# Nanobody mutations at a helical site on a YlbF family regulator

A tyrosine on one of the target's helices met the starting nanobody through both side-chain packing and a hydrogen bond to the CDR3 backbone. The target was a YlbF family regulator from Archaeoglobi, and the wider site mixed aromatic and aliphatic side chains with polar ones, notably glutamines.

Target sequence: MLDVLREKAIALADEITKLEEYVEFLECEKALKEDEVAQQLLMDFQQKQQEFVAKQMSGEFDQDLMNELSEIQSKLSARESVINFIEAYNKLLTTLAEVLDLISERINVNLAEVYRR

Starting nanobody: QVQLQESGGGLVQAGGSLRLSCTTSGFTVRIESVSWFRQAPGEEREFVGAIFTGDGSTDYADSVKGRFTISRDNAKNTFYLQMNSLKTEDTAVYYCAAFVIYGFRGGGGYTLFYWGQGTQVTVSS

Every structure and every effect on binding described here was predicted by computer, and none was measured. Residues are numbered sequentially along each chain, without an antibody numbering scheme. Each round mutated the running best, initially the starting nanobody, and was compared with it.

Round 1. Phe113Asn replaced a CDR3 ring that rested on target Phe45, at a position whose backbone hydrogen-bonded to target Gln73. Predicted affinity hardly moved, and the mutation was not kept. Asn113 preserved the backbone bond and added a hydrogen bond to target Gln49, while both this position and binder Thr111 lost touch with Phe45. The new polar contact may have offset the lost packing.

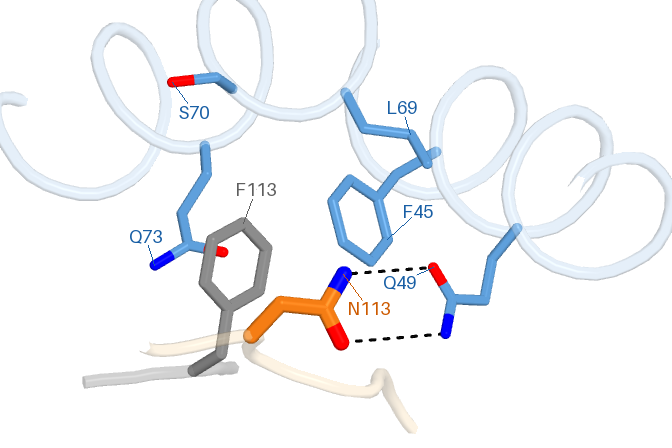
Phe113Asn is shown with the old side chain in gray, the new one in orange, and target residues including Phe45, Gln49 and Gln73 in blue. These views use one predicted model apiece and draw its polar contacts as dashes; only those that persist from model to model count as bonds in the text.

Round 2. Tyr102Ser shortened a CDR3 residue that lay against target Phe85, Ile86, Tyr89 and Asn90 and hydrogen-bonded to that asparagine. The variant was predicted to bind worse and was dropped. It could not be placed reliably on the target, so its contacts were unknown. Serine was probably too small to cover this largely hydrophobic patch.

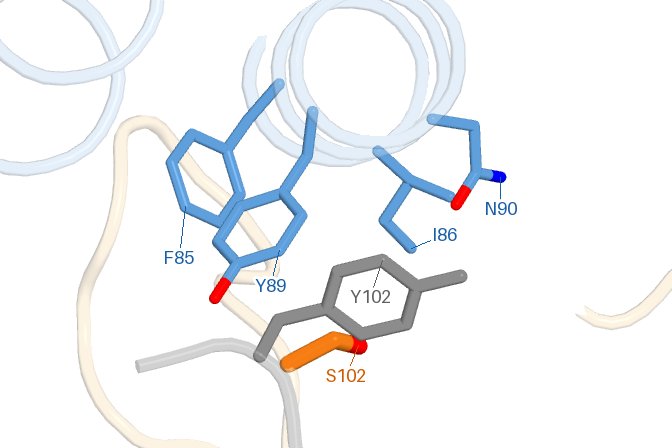
Tyr102Ser is overlaid on the earlier design's pose beside target Phe85, Ile86, Tyr89 and Asn90.

Round 3. Gly107Glu and Thr111Ala came together in CDR3, where the glycine had no lasting target contact and the threonine touched target Phe45. The modelled interaction got weaker, leaving the starting design in place. The variant's position was too uncertain for contacts to explain the result, and either mutation could have been responsible.

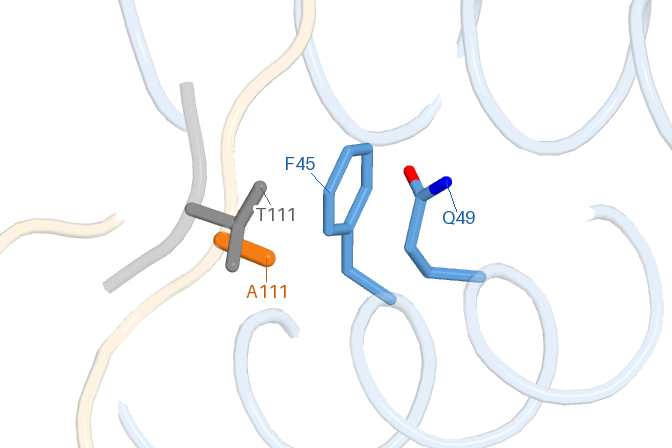
Thr111Ala is shown near target Phe45 and Gln49.

Round 4. Asp59Tyr changed a CDR2 residue that only grazed target Gln56, and Ile101Arg changed a CDR3 residue with no consistent partner. Predicted affinity increased, and both mutations entered the running best. Tyr59 lay against target Gln56 and Met57, whereas Arg101 just brushed target Tyr89. Binder Ser35 gained a hydrogen bond to Gln56, and binder Phe52 reached target Val53 and Met57, although binder Thr28 and Tyr102 let go of target Asn90. Fuller packing around the methionine was a plausible cause, but neither mutation was tested alone.

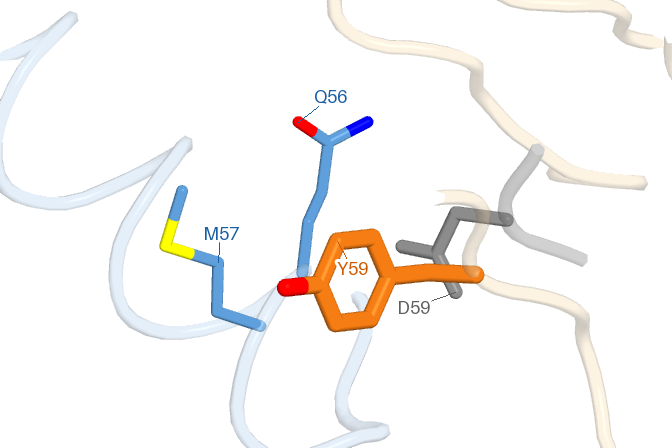
Asp59Tyr appears beside target Gln56 and Met57.

Round 5. Thr28Pro in CDR1 was paired with Phe113Leu in CDR3. The threonine touched target Leu93, while the phenylalanine by now contacted target Phe45 and Met66 alongside its backbone bond to Gln73. The pair was predicted to improve binding and was carried forward. Pro28 covered target Leu93 and Thr94, and Leu113 retained Phe45 and the backbone bond. Binder Phe27 also met target Asn90, as binder Val29 left target Tyr89. Proline may have steadied CDR1, or leucine may have fitted more comfortably; their effects could not be separated.

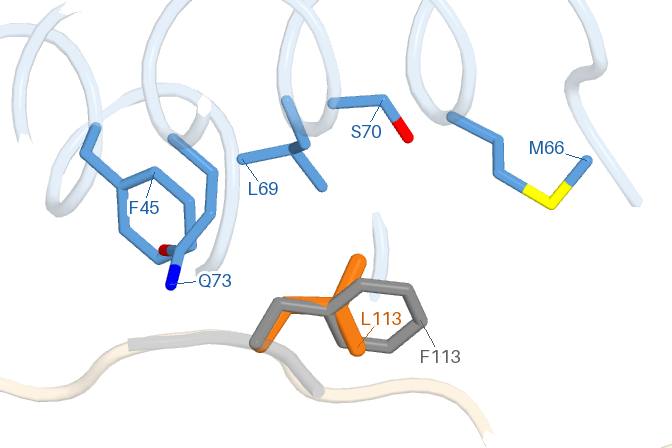
Phe113Leu is shown among target Phe45, Met66, Leu69 and Gln73.

Round 6. Ala50Arg and Phe52Leu altered CDR2, where the alanine scarcely reached target Gln56 and the phenylalanine sat on target Val53 and Met57. Predicted affinity decreased sharply, and both were discarded. Arg50 hydrogen-bonded to Gln56, but binder Ser35 lost its own bond there, and Leu52 made no stable contact. Binder Phe99 also separated from the target's Phe52. Lost aromatic packing, crowding by the long arginine, or both could have accounted for the drop.

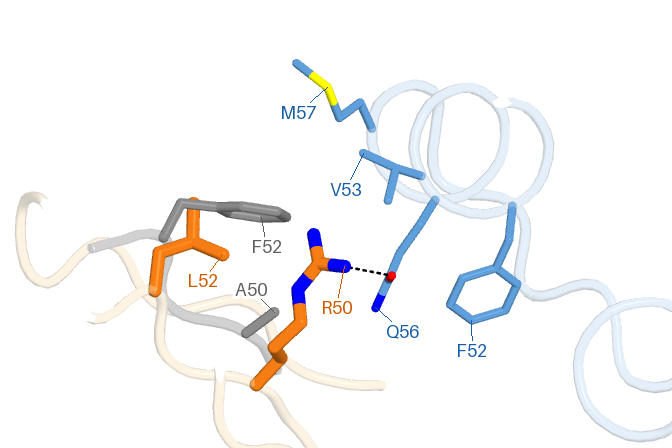
Binder mutations Phe52Leu and Ala50Arg are shown with target Phe52, Val53, Gln56 and Met57.

Round 7. Leu113Ile exchanged isomers at the CDR3 position that contacted target Phe45 and Gln73. The variant was inferior by the score, so leucine stayed. Ile113 kept the same packing partner and backbone bond, but binder Phe99 lost Phe45, and binder Pro28 replaced Phe27 against target Asn90. Isoleucine branches closer to the backbone than leucine, which may have disturbed neighbouring packing.

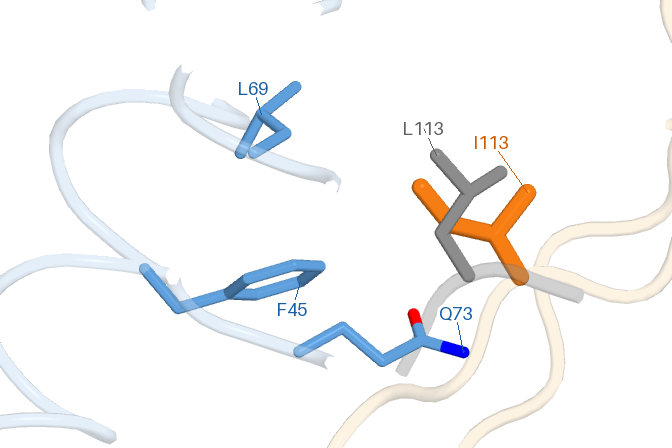
Leu113Ile appears with target Phe45, Leu69 and Gln73.

Round 8. Tyr59Trp enlarged the CDR2 ring resting on target Met57. This was predicted to impair binding, and tyrosine was retained. Trp59 touched both target Gln56 and Met57, and binder Leu112 reached target Ile86, yet binder Phe99 came away from target Phe52. The local contacts did not explain the loss, though the bulkier ring might have shifted how the nanobody sat.

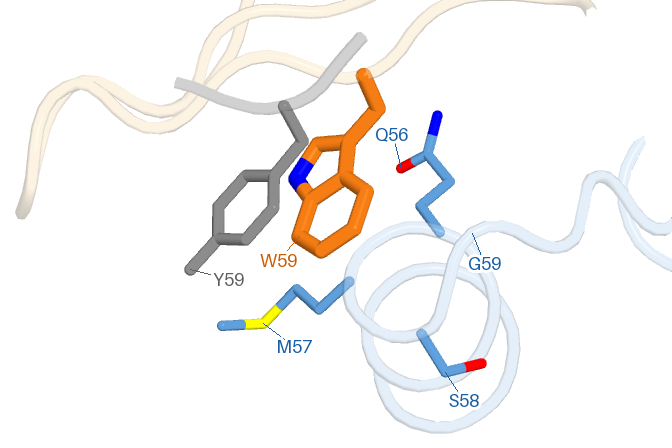
Tyr59Trp is shown beside target Gln56, Met57, Ser58 and Gly59.

Round 9. Tyr59Thr and Tyr102Arg replaced the binder rings lying on target Met57 and on target Ile86 and Tyr89, respectively. The modelled interaction got much weaker, and neither was kept. Thr59 touched target Gln56 instead of Met57. Arg102 held Tyr89 and hydrogen-bonded to target Asn90 but gave up Ile86. Among other shifts, binder Pro28 left target Leu93 and Thr94. New polar contacts apparently could not make up for lost hydrophobic packing, although each mutation's share was unknown.

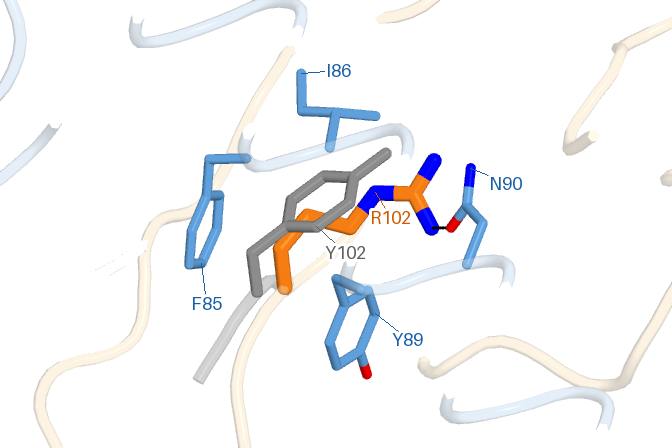
Tyr102Arg is shown with target Phe85, Ile86, Tyr89 and Asn90.

Round 10. Phe99Glu and Leu113Tyr changed CDR3 residues that shared target Phe45, with Phe99 also contacting target Gln49 and Phe52. The variant was predicted to bind far worse and was set aside. Glu99 made only a hydrogen bond to Gln49. Tyr113 touched Phe45, bonded to Gln49 and kept the backbone link to target Gln73. Placing a carboxylate beside aromatic rings probably sacrificed packing and carried a cost for shedding water, though the larger residue at 113 may also have contributed.

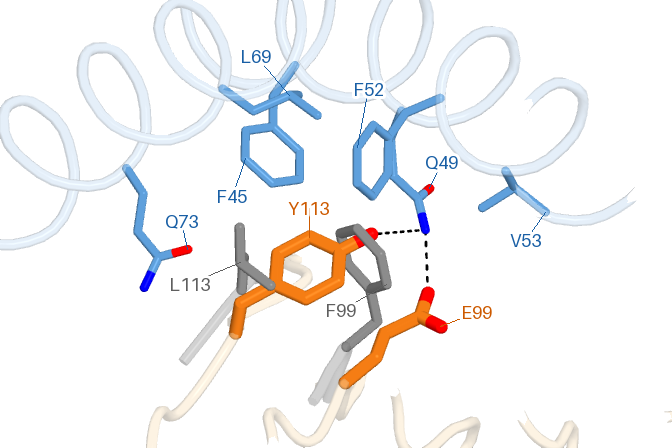
Leu113Tyr and Phe99Glu appear among target Phe45, Gln49, Phe52 and Gln73.

Round 11. Val34Leu altered a CDR1 residue with no persistent target contact, and Gly103Pro altered the CDR3 residue whose backbone bonded to target Tyr89. A large decrease in predicted affinity ruled the pair out. Leu34 still lacked a partner and Pro103 kept the bond, but binder Phe27 lost target Asn90 and binder Phe104 lost target Leu32. Proline could have restricted the loop, or leucine could have strained the nanobody's interior; the contacts did not settle which.

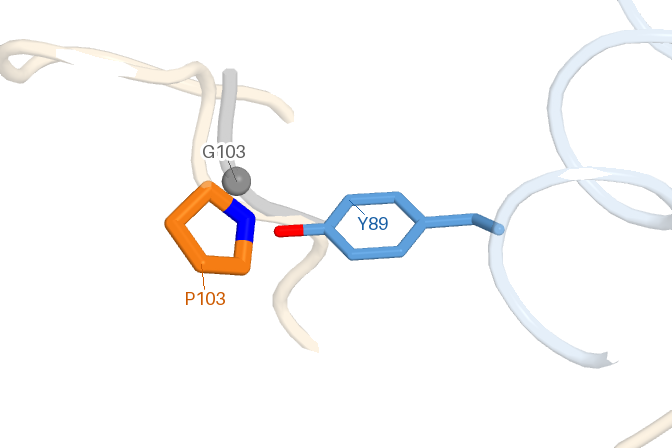
Gly103Pro is shown next to target Tyr89.

Round 12. Tyr102Ile and Thr111Lys both fell in CDR3, where the tyrosine contacted target Ile86 and Tyr89 and the threonine now touched target Gln49. Together they were predicted to impair binding, so the running best stood. Ile102 met target Phe85, Ile86 and Tyr89, and Lys111 lay against target Phe45. Elsewhere some packing was gained, but CDR1 lost contacts with target Gln56, Asn90 and Thr94. Those losses may have outweighed the gains, with neither mutation singled out.

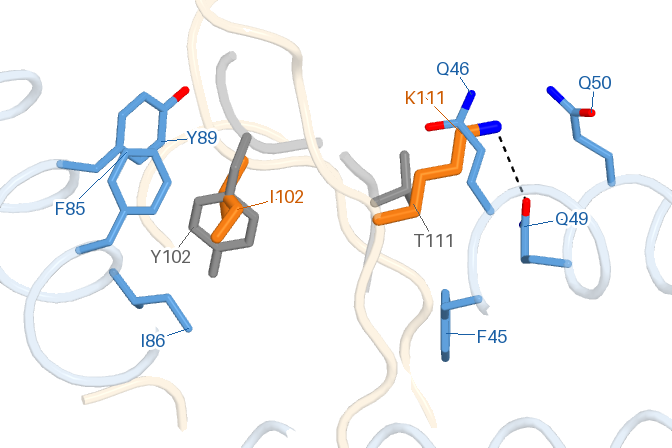
Tyr102Ile and Thr111Lys are shown with target Phe45, Gln49, Phe85, Ile86 and Tyr89.

Round 13. Arg105Leu was combined with Thr111Val in CDR3. The arginine stretched across target Tyr22, Phe25 and Leu26 and formed a salt bridge with target Glu29, while the threonine touched target Gln49. The modelled interaction stayed about as strong, and the pair was not adopted. Leu105 lost the salt bridge but preserved the hydrophobic contacts and a backbone bond to Glu29; Val111 only skimmed target Phe45. This suggested that packing and backbone bonding mattered more than charge at 105, unless valine masked a loss.

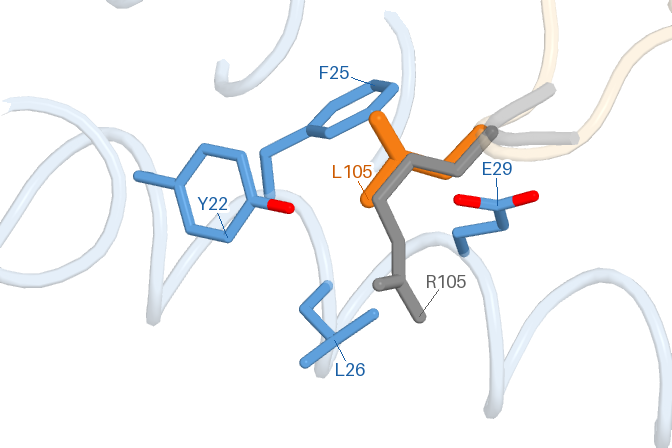
Arg105Leu appears beside target Tyr22, Phe25, Leu26 and Glu29.

Round 14. Gly103Tyr added a large side chain where the CDR3 backbone bonded to target Tyr89. Predicted affinity was essentially unchanged, and glycine remained. Tyr103 kept that bond and gained nothing else. The position seemed to have room for bulk while contributing mainly through its backbone.

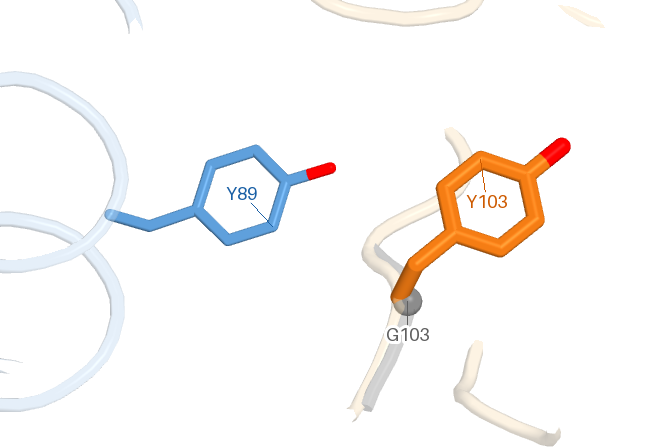
Gly103Tyr is shown with target Tyr89.

Round 15. Tyr110Phe removed the hydroxyl from a CDR3 ring nestled against target Leu32, Leu42 and Phe85. The variant was predicted to bind better and became the running best. Phe110 kept the same partners, and binder Glu32 gained a hydrogen bond to target Gln49. Burying a hydroxyl without a bonding partner is costly, so the plain ring probably suited this nonpolar patch better.

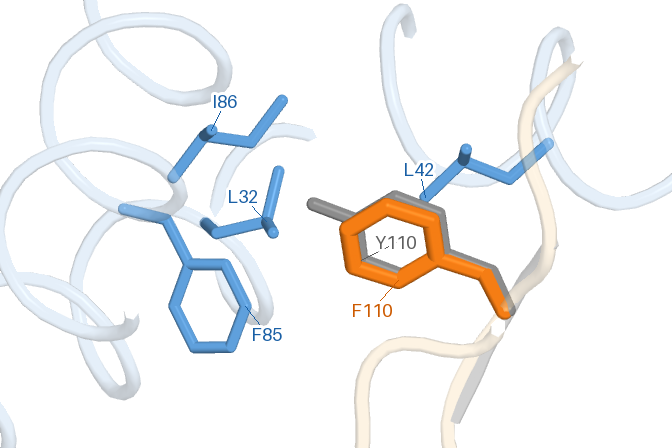
Tyr110Phe is shown among target Leu32, Leu42, Phe85 and Ile86.

Round 16. Ser35Gln lengthened the CDR1 residue hydrogen-bonded to target Gln56, and Leu112Lys added charge where CDR3 touched target Gln73. Predicted affinity decreased, and both were left out. Gln35 kept its bond, while Lys112 contacted target Gln73 and Ile86 and hydrogen-bonded to target Ser77. Despite gains elsewhere, binder Phe52 lost target Met57 and binder Phe99 lost target Phe52. Either mutation may have loosened that aromatic packing.

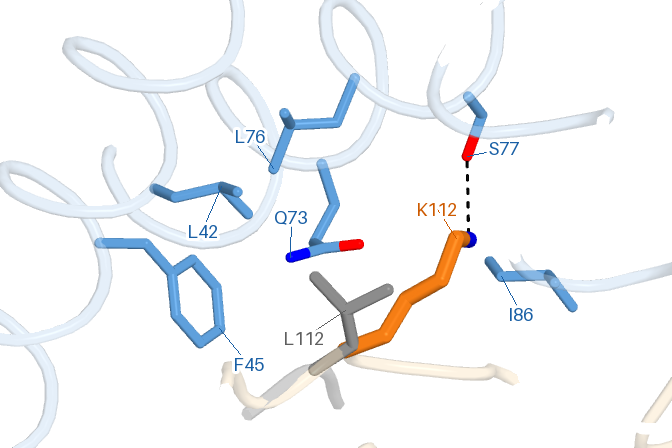
Leu112Lys appears with target residues including Gln73, Leu76, Ser77 and Ile86.

The best design overall came from round 15 and carried Thr28Pro, Asp59Tyr, Ile101Arg, Tyr110Phe and Phe113Leu. It was predicted to bind far better than the start, and its interface was modelled with confidence.

Final nanobody: QVQLQESGGGLVQAGGSLRLSCTTSGFPVRIESVSWFRQAPGEEREFVGAIFTGDGSTYYADSVKGRFTISRDNAKNTFYLQMNSLKTEDTAVYYCAAFVRYGFRGGGGFTLLYWGQGTQVTVSS

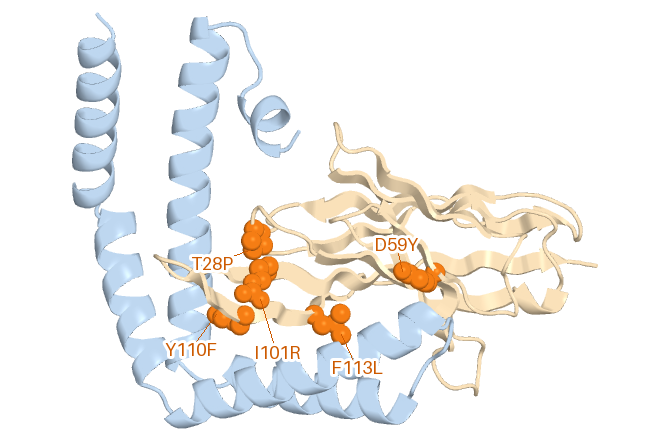
The whole final complex is shown with the target in pale blue, the binder in pale orange, and side chains that differ from the start as orange spheres.

The predictions favored a binder that covered the target's hydrophobic patches with well-fitted rings. In CDR3, Phe99 lay on target Phe45 and Phe52, Tyr102 on target Ile86 and Tyr89, and Phe104 and Phe110 around target Leu32 and Phe85. In CDR2, Phe52 and Tyr59 shared target Met57, while framework Phe37, Phe47 and Trp115 covered the region of target Phe61 and Met66. Single mutations supported phenylalanine over tyrosine at binder position 110, tyrosine over serine at 102, tyrosine over tryptophan at 59, and leucine over isoleucine at 113.

Polar contacts complemented this packing. Binder Glu32 and Ser35 bonded to target Gln49 and Gln56, and the binder backbone at 103, 105 and 113 bonded to target Tyr89, Glu29 and Gln73, respectively. The salt bridge at 105 appeared dispensable. On the less certain evidence of paired mutations, the predictions disfavored charged replacements for the binder rings at 99 and 102, loss of the rings at 52 and 59, longer polar side chains at 35, 50, 111 and 112, and proline at 103 together with leucine at 34. No variant that traded a ring for a new hydrogen bond at the same position was predicted to bind better.